# Mutating a minibinder against an Aeromonas DUF2931 family protein

The target was a DUF2931 family protein from Aeromonas: MQFRWISLSLLMFALLGCSSKGMANSQNTMDWRYMVGTNADRIWNSKTNFYREGKPIHGAESGVVTVVSEDYLKAKEFRWEIGKGRGVTNQPVPDQVKIEWVSFHDKKRYGITLKLPVDIGTQMAQRYLISNGKKREETQRNVIAVGMAPGGYVEVFLTQYNVKPDILLVRGLAHEVTDDYYDLKIPLARQYQERWAAFDKDFSVAYQKYPIPMGMDWAPVMDAYRAAQAKTDTNPVN

The starting binder had 78 residues: GVFEFDFTKPNEILRKHMKSQDDKDELKNLVAKGELDEAKELLKKTPGMTDDDVDEVMDLINKNHLDDVLVFLDMIRR

A model of the two together, with the target as the first chain:
Amino acid sequence: MQFRWISLSLLMFALLGCSSKGMANSQNTMDWRYMVGTNADRIWNSKTNFYREGKPIHGAESGVVTVVSEDYLKAKEFRWEIGKGRGVTNQPVPDQVKIEWVSFHDKKRYGITLKLPVDIGTQMAQRYLISNGKKREETQRNVIAVGMAPGGYVEVFLTQYNVKPDILLVRGLAHEVTDDYYDLKIPLARQYQERWAAFDKDFSVAYQKYPIPMGMDWAPVMDAYRAAQAKTDTNPVN
Amino acid sequence: GVFEFDFTKPNEILRKHMKSQDDKDELKNLVAKGELDEAKELLKKTPGMTDDDVDEVMDLINKNHLDDVLVFLDMIRR
């Protein structure tokens, strides 16, 4: 009789329904930020564009400026300095980012397209119960940070001021881009001539005295930066 | 919606003048507690900071979402 097959069908549907429900809440849309930064003087972010399934969702040209001291260079305790950002409300989380920057140290424009992890939305939506003195509150790593370094090194990571450590999503080594998109038939050196001269005047002596990593040599250095962070993400509440 | 924030100028000011890691941590803690008068006084006593520098940093703190300010202040400590 149909009684027994109906019971098995109901069990199968219930299991599938529960699975789908949990995944749908964390994948597609939420409030989030991105921030762009560097770990050295005079990295100019010319493009940070986020995409979802091939469609642009968020991005802009941003300048990135940090002023390091000789003490920072001497100590070699490099960190990401985050200067500019944008926020969105109830928008798709990205699966891809296209990044371009000009590095004044090696006088090149770098470009890279990075695939973000498929589970980025799940990681961003994970809430943690954090004590803030007298009250406990729920917070999450809803900031996508892009760190660009001399020699083409780049990281994309998740962060928040009170949810530590930061989570590395992806890293890469960008390639030089030489197209003339921005300045219509003049070489990069002439586009940045005054800025190159100012950098050489103000910074080159310090960086000759205290050389910095370049390219993928940054990877273990920035791994150490994350490894030194406190651990506060011990009470998940999703 | 879309909104924008820019910490570049306050970052330049704080890196130029506030050298002590203890002071950077104290600034973050005061702002996190909402003790903004105390945060302003800490900036005022920082050697080399002008009244305009203090106003620029306090404008950032007052005009932006607190969590975004705290992400910035967390990033500049060390």

All structures were predicted, and every verdict on binding was computed from them rather than measured.

The site had two parts. The binder's first strand and its flanking residues made backbone hydrogen bonds with target G83, G85, G87 and T89. Its fifth helix lay against a largely hydrophobic surface formed by target M35, I82, F157, T159 and Y161. Around both, target R33, K84, R86 and K164 offered positive charges.

Each candidate was made from the best design so far, the incumbent, and compared with it.

## Candidate 1: M75I

Binder M75, in the fifth helix, rested against target I82, F157 and T159. M75I made for a worse predicted binder and was dropped.

Isoleucine touched target E81 and I82 but no longer reached F157 or T159. Its shorter, branched side chain probably filled this patch less well.

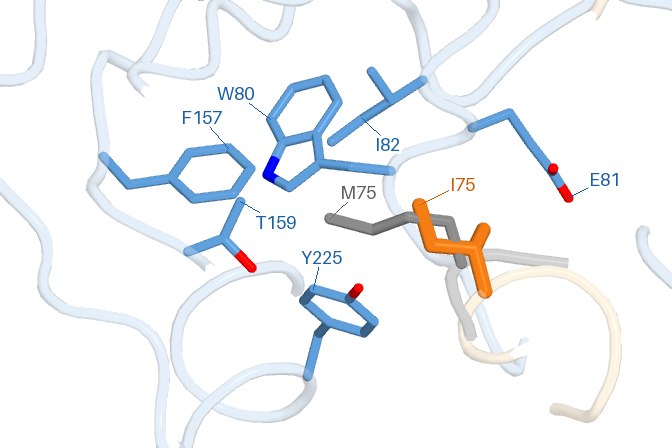
M75I beside target I82, F157 and T159, with the old side chain in gray, the new one in orange and target residues in blue. Dashes in these pictures mark polar contacts in a single prediction; the text counts only contacts that most of the models share.

## Candidate 2: F5H

Binder F5, in the first strand, contacted target R33, M35, K84, G85 and R86 while pairing its backbone with G85. The F5H variant was predicted to perform far worse than the incumbent.

No reliable bound pose emerged. Histidine is smaller and more polar than phenylalanine, and may be poorly suited to burial between methionine and positively charged side chains.

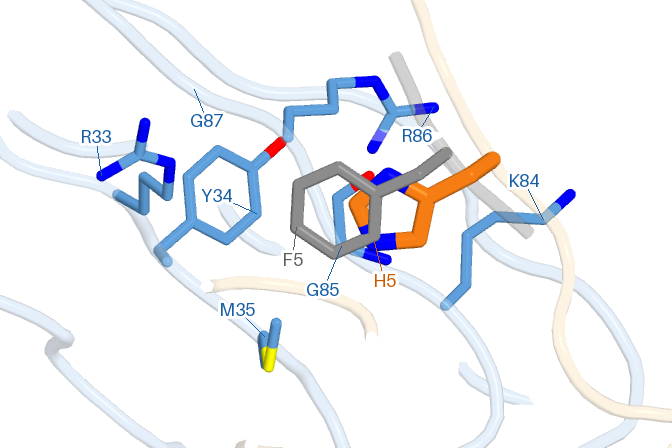
F5H among target R33, M35, G85 and R86.

## Candidate 3: F3S/R78E

Binder F3, also in the strand, lay against target R33 and G87 and shared a backbone hydrogen bond with G87. The binder's terminal R78 only grazed target E77 and R79. Carrying F3S/R78E, the binder formed a modelled interaction far weaker than the incumbent's.

The complex could not be placed with confidence. Loss of the aromatic ring was a plausible cause, although this pair could not separate it from the charge reversal.

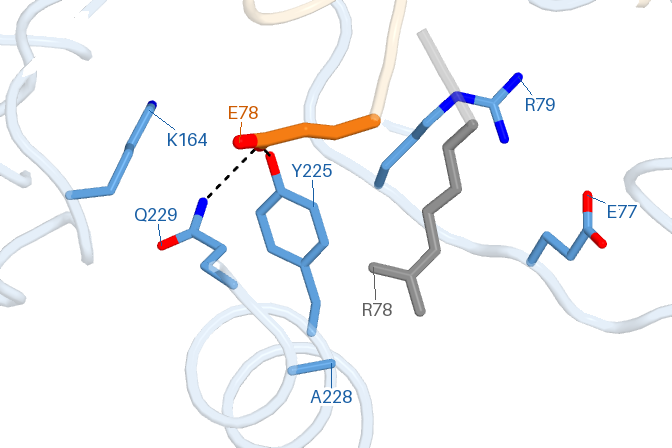
R78E near target E77, R79, K164 and Y225.

## Candidate 4: V2D/D74L

Binder V2, in the strand, brushed target H58, R86, G87 and V88. Binder D74, in the fifth helix, leaned on target Y161 and formed a salt bridge with K164. V2D/D74L was judged likely to be highly detrimental to binding.

The prediction settled on no dependable pose. Aspartate is a poor strand former and leucine cannot form a salt bridge, so either mutation could have contributed.

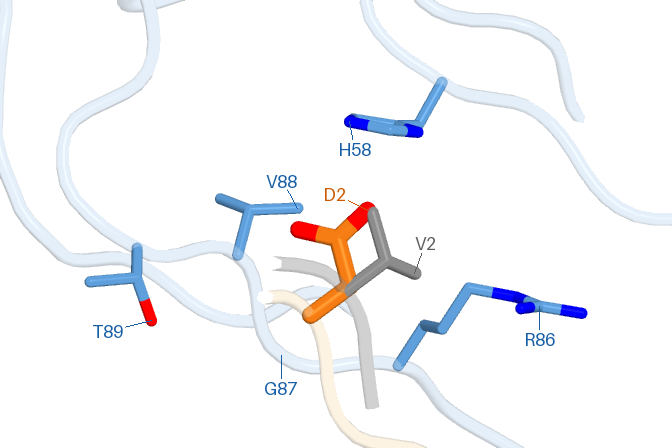
V2D near target H58, R86, G87 and V88.

## Candidate 5: H65M

Binder H65 sat in a loop, in marginal contact with target R33. When H65M was introduced, predicted binding was weakened, and the starting design remained the incumbent.

Methionine touched target R33 just as lightly, so the contacts did not explain the loss.

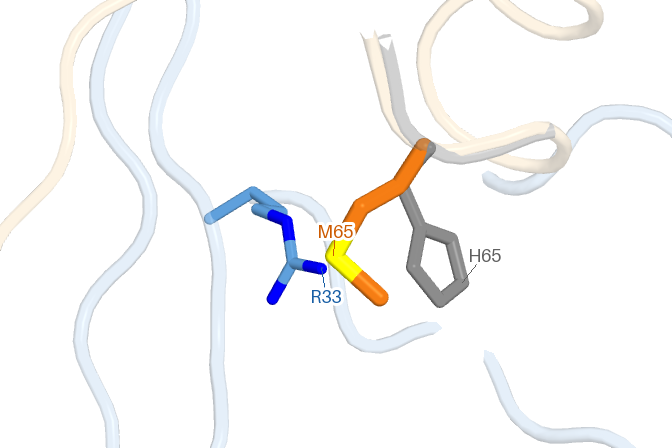
H65M beside target R33.

## Candidate 6: F3Y

F3Y added a hydroxyl to the binder ring that lay against target R33 and G87. It made for a better predicted binder and was carried forward.

Y3 kept the packing and backbone hydrogen bond with target G87 but lost the packing on R33, and binder T8 lost its backbone bond to target G83. These changes did not account for the gain, though tyrosine may suit a partly exposed position better than phenylalanine.

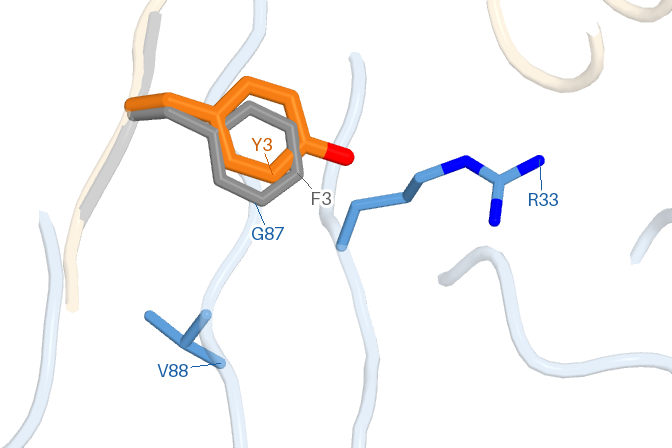
F3Y beside target R33, G87 and V88.

## Candidate 7: Y3K

Y3K replaced the binder tyrosine that covered target G87 and paired with its backbone. In the predictions, this variant performed far worse than the incumbent.

It had no trustworthy pose. Glycine leaves the backbone open for a flat ring to lie on, a role that flexible lysine probably filled poorly. Nearby target R33 may also have repelled the new charge.

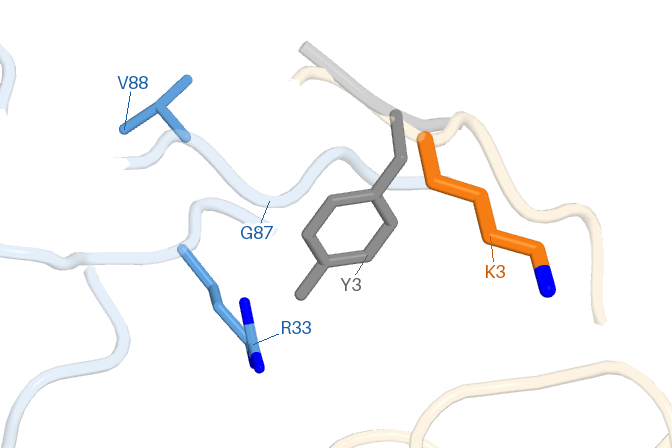
Y3K with target R33, G87 and V88.

## Candidate 8: E4Q

Binder E4, in the strand, lay alongside target R86 and formed a salt bridge with it. With E4Q, the computed interaction was weaker than that of the incumbent.

Glutamine still packed against target R86, but offered a neutral hydrogen bond in place of the ion pair. Elsewhere, binder R78 gained a backbone hydrogen bond to target R79, and binder R15 lost contact with target V67. Since glutamine and glutamate have nearly the same shape, the missing charge was the likeliest cause.

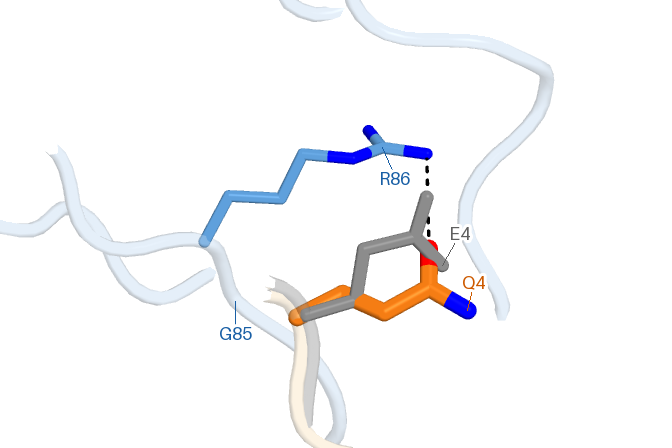
E4Q beside target G85 and R86.

## Candidate 9: Y3S

Y3S put a small polar side chain in place of the binder ring over target G87. Relative to the incumbent, it was predicted to be strongly detrimental to binding.

Serine preserved the backbone hydrogen bond with target G87 but not the packing, and binder R15 stopped packing against target V67 and E81. Backbone pairing alone was apparently insufficient here, which suggested that serine could also have accounted for the result of F3S/R78E.

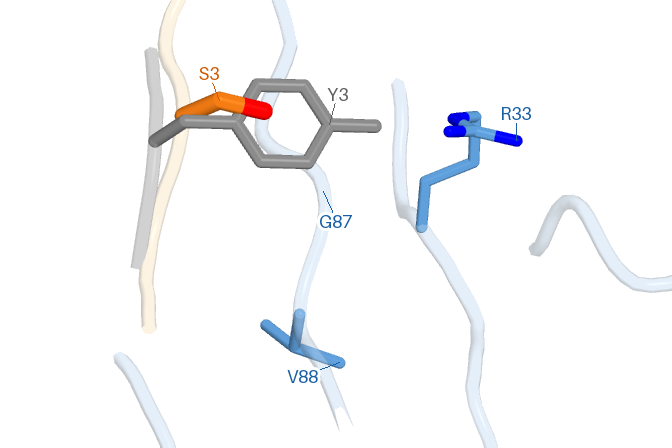
Y3S next to target R33, G87 and V88.

## Candidate 10: F5M/K33E

In the incumbent, binder F5 touched target M35, K84, G85 and R86, while binder K33, in the second helix, had no consistent target contact. When F5M/K33E was introduced, predicted binding improved, and both mutations joined F3Y in the new incumbent.

M5 kept the backbone bond with target G85 and packed against R33, M35, G85 and R86. Binder E33 formed a salt bridge with target K134. Binder Y3 gained a hydrogen bond to target R33 and binder F7 settled against target M35 and I82, while binder D68 lost its packing on target R33. Methionine, flexible and less polar than histidine, may have let its neighbours fit better, but the new charge pair could equally have helped.

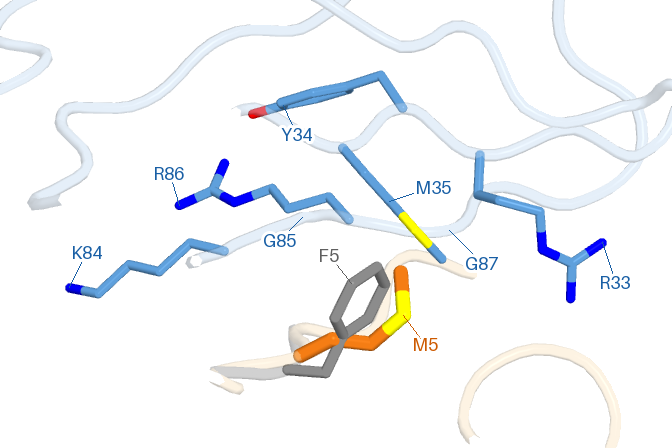
F5M among target R33, M35, G85 and R86.

## Candidate 11: V71A

Binder V71, in the fifth helix, nestled against target M35, Q160 and Y161. V71A made for a far worse binder in the predictions.

Alanine reached only target Y161. Binder F7 and F72 both lost contact with target I82, and binder Y3 lost its hydrogen bond to target R33. New packing of binder D68 on target R33 and binder M75 on target E81 did not compensate. Valine's two methyl groups probably helped seat the helix and strand together.

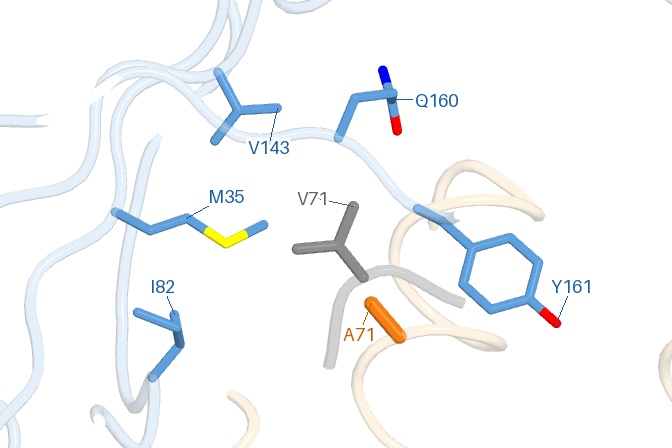
V71A near target M35, I82, Q160 and Y161.

## Candidate 12: V2Y/D6K

Binder V2 skimmed target H58 and R86 through V88, whereas binder D6, further along the strand, packed against target K84 and formed a salt bridge with it. The V2Y/D6K variant was computed to perform far worse than the incumbent.

No convincing pose was found. Facing one lysine with another probably turned attraction into repulsion, although the bulky tyrosine could not be ruled out.

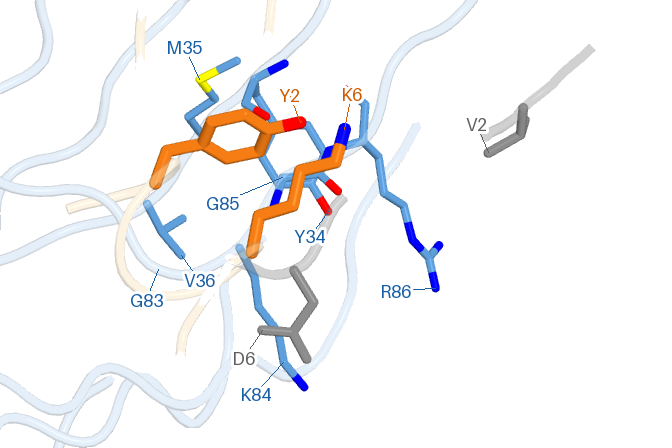
The V2Y/D6K variant laid onto the earlier design's pose, near target M35, K84, G85 and R86.

## Candidate 13: F7T/I76D

Binder F7, in the first helix, contacted target M35 and I82 and bonded to the backbone of G83. Binder I76, in the fifth helix, scarcely reached target R79. Carrying F7T/I76D, the binder was expected to interact far more weakly than the incumbent.

Its placement was too uncertain to read contacts from. Threonine may have left hydrophobic surface uncovered, and aspartate may have unsettled the helix, but neither was tested alone.

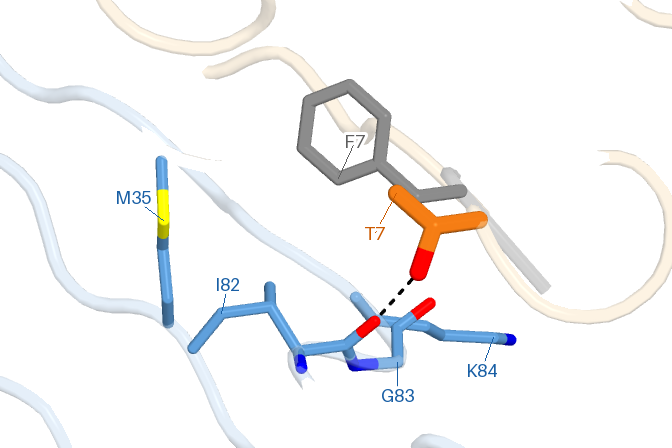
F7T beside target M35, I82, G83 and K84.

## Candidate 14: G1A/D6H

Binder G1 made hydrogen bonds to target T89 through its backbone, and binder D6 paired with target K84. G1A/D6H was predicted to be very harmful to binding, so the incumbent stayed.

The pose shifted, and neither new residue held a steady contact. Binder E4 also lost its salt bridge with target R86, and binder M5 its packing on target R33. Changing both ends of the strand seemed to disturb its middle, though each mutation's share was unknown.

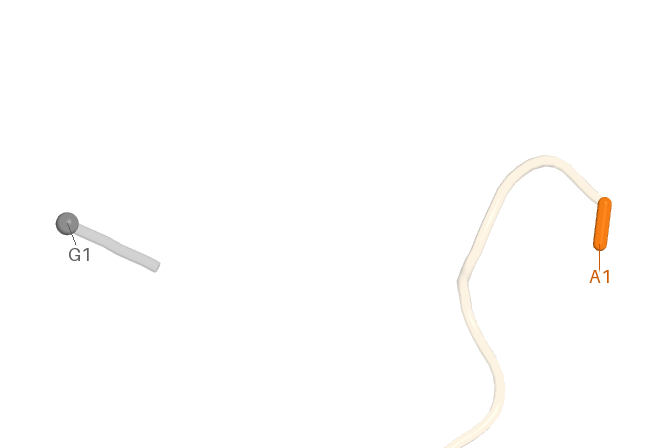
G1A with the old binder laid onto the new pose and no target residue close enough to draw.

## Candidate 15: M75F

Binder M75 still rested on target I82, F157 and T159, and in this incumbent also made a backbone hydrogen bond to target R79. When M75F was introduced, modelled binding improved, and the mutation was kept.

Phenylalanine lost that hydrogen bond but retained all three packing partners and added target W80. Binder R15 gained packing on target R79, while binder K28 and R78 gained hydrogen bonds to target N162 and T159, respectively. Together with M75I, this suggested a patch that rewards hydrophobic reach and bulk.

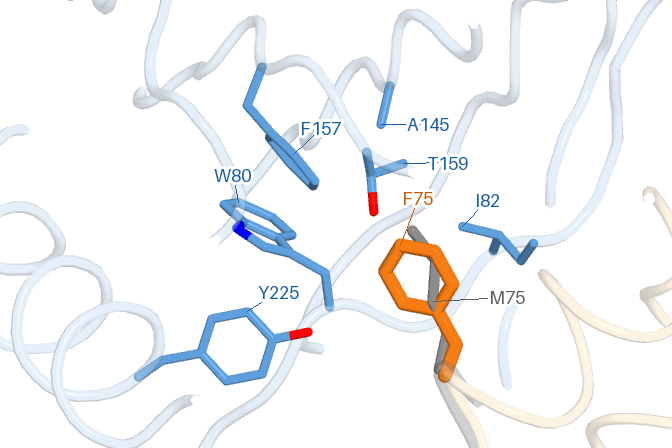
M75F among target W80, I82, F157 and T159.

## The final design: F3Y/F5M/K33E/M75F

The best design overall was predicted to bind far better than the start, with a confidently modelled interface.

Its sequence was: GVYEMDFTKPNEILRKHMKSQDDKDELKNLVAEGELDEAKELLKKTPGMTDDDVDEVMDLINKNHLDDVLVFLDFIRR

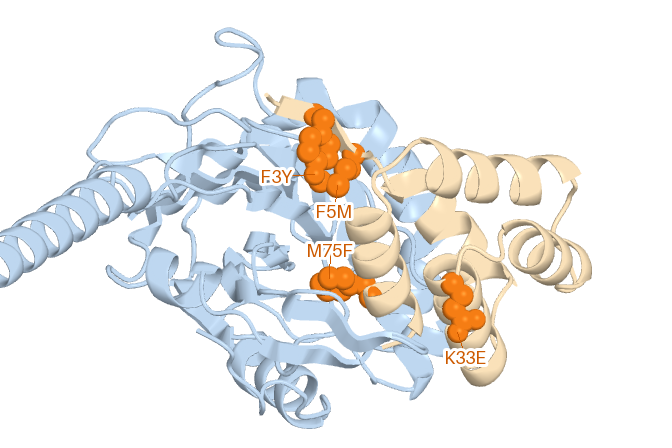
The whole final complex, with the target in pale blue, the binder in pale orange and side chains that differ from the start as orange spheres.

## What this target wants from a binder

The predictions favored a strand paired along target G83 to T89, with an aromatic ring at binder position 3, preferably tyrosine, and a hydrophobic side chain at position 5. Glutamate at position 4 suited target R86. The best designs also kept binder G1, D6, F7 and D74, although these were changed only in double mutants. Support for binder E33 was less clear, since it arrived with F5M and its salt bridge was absent from the final interface.

On the fifth helix, the predictions favored valine at position 71 against target M35, Q160 and Y161, and phenylalanine at position 75 against target W80, I82, F157 and T159. They argued against shortening either side chain, removing the ring at position 3, neutralizing position 4, or placing histidine at 5 or methionine at 65. Adding lysine to the strand, beside the target's own positive charges, also appeared best avoided.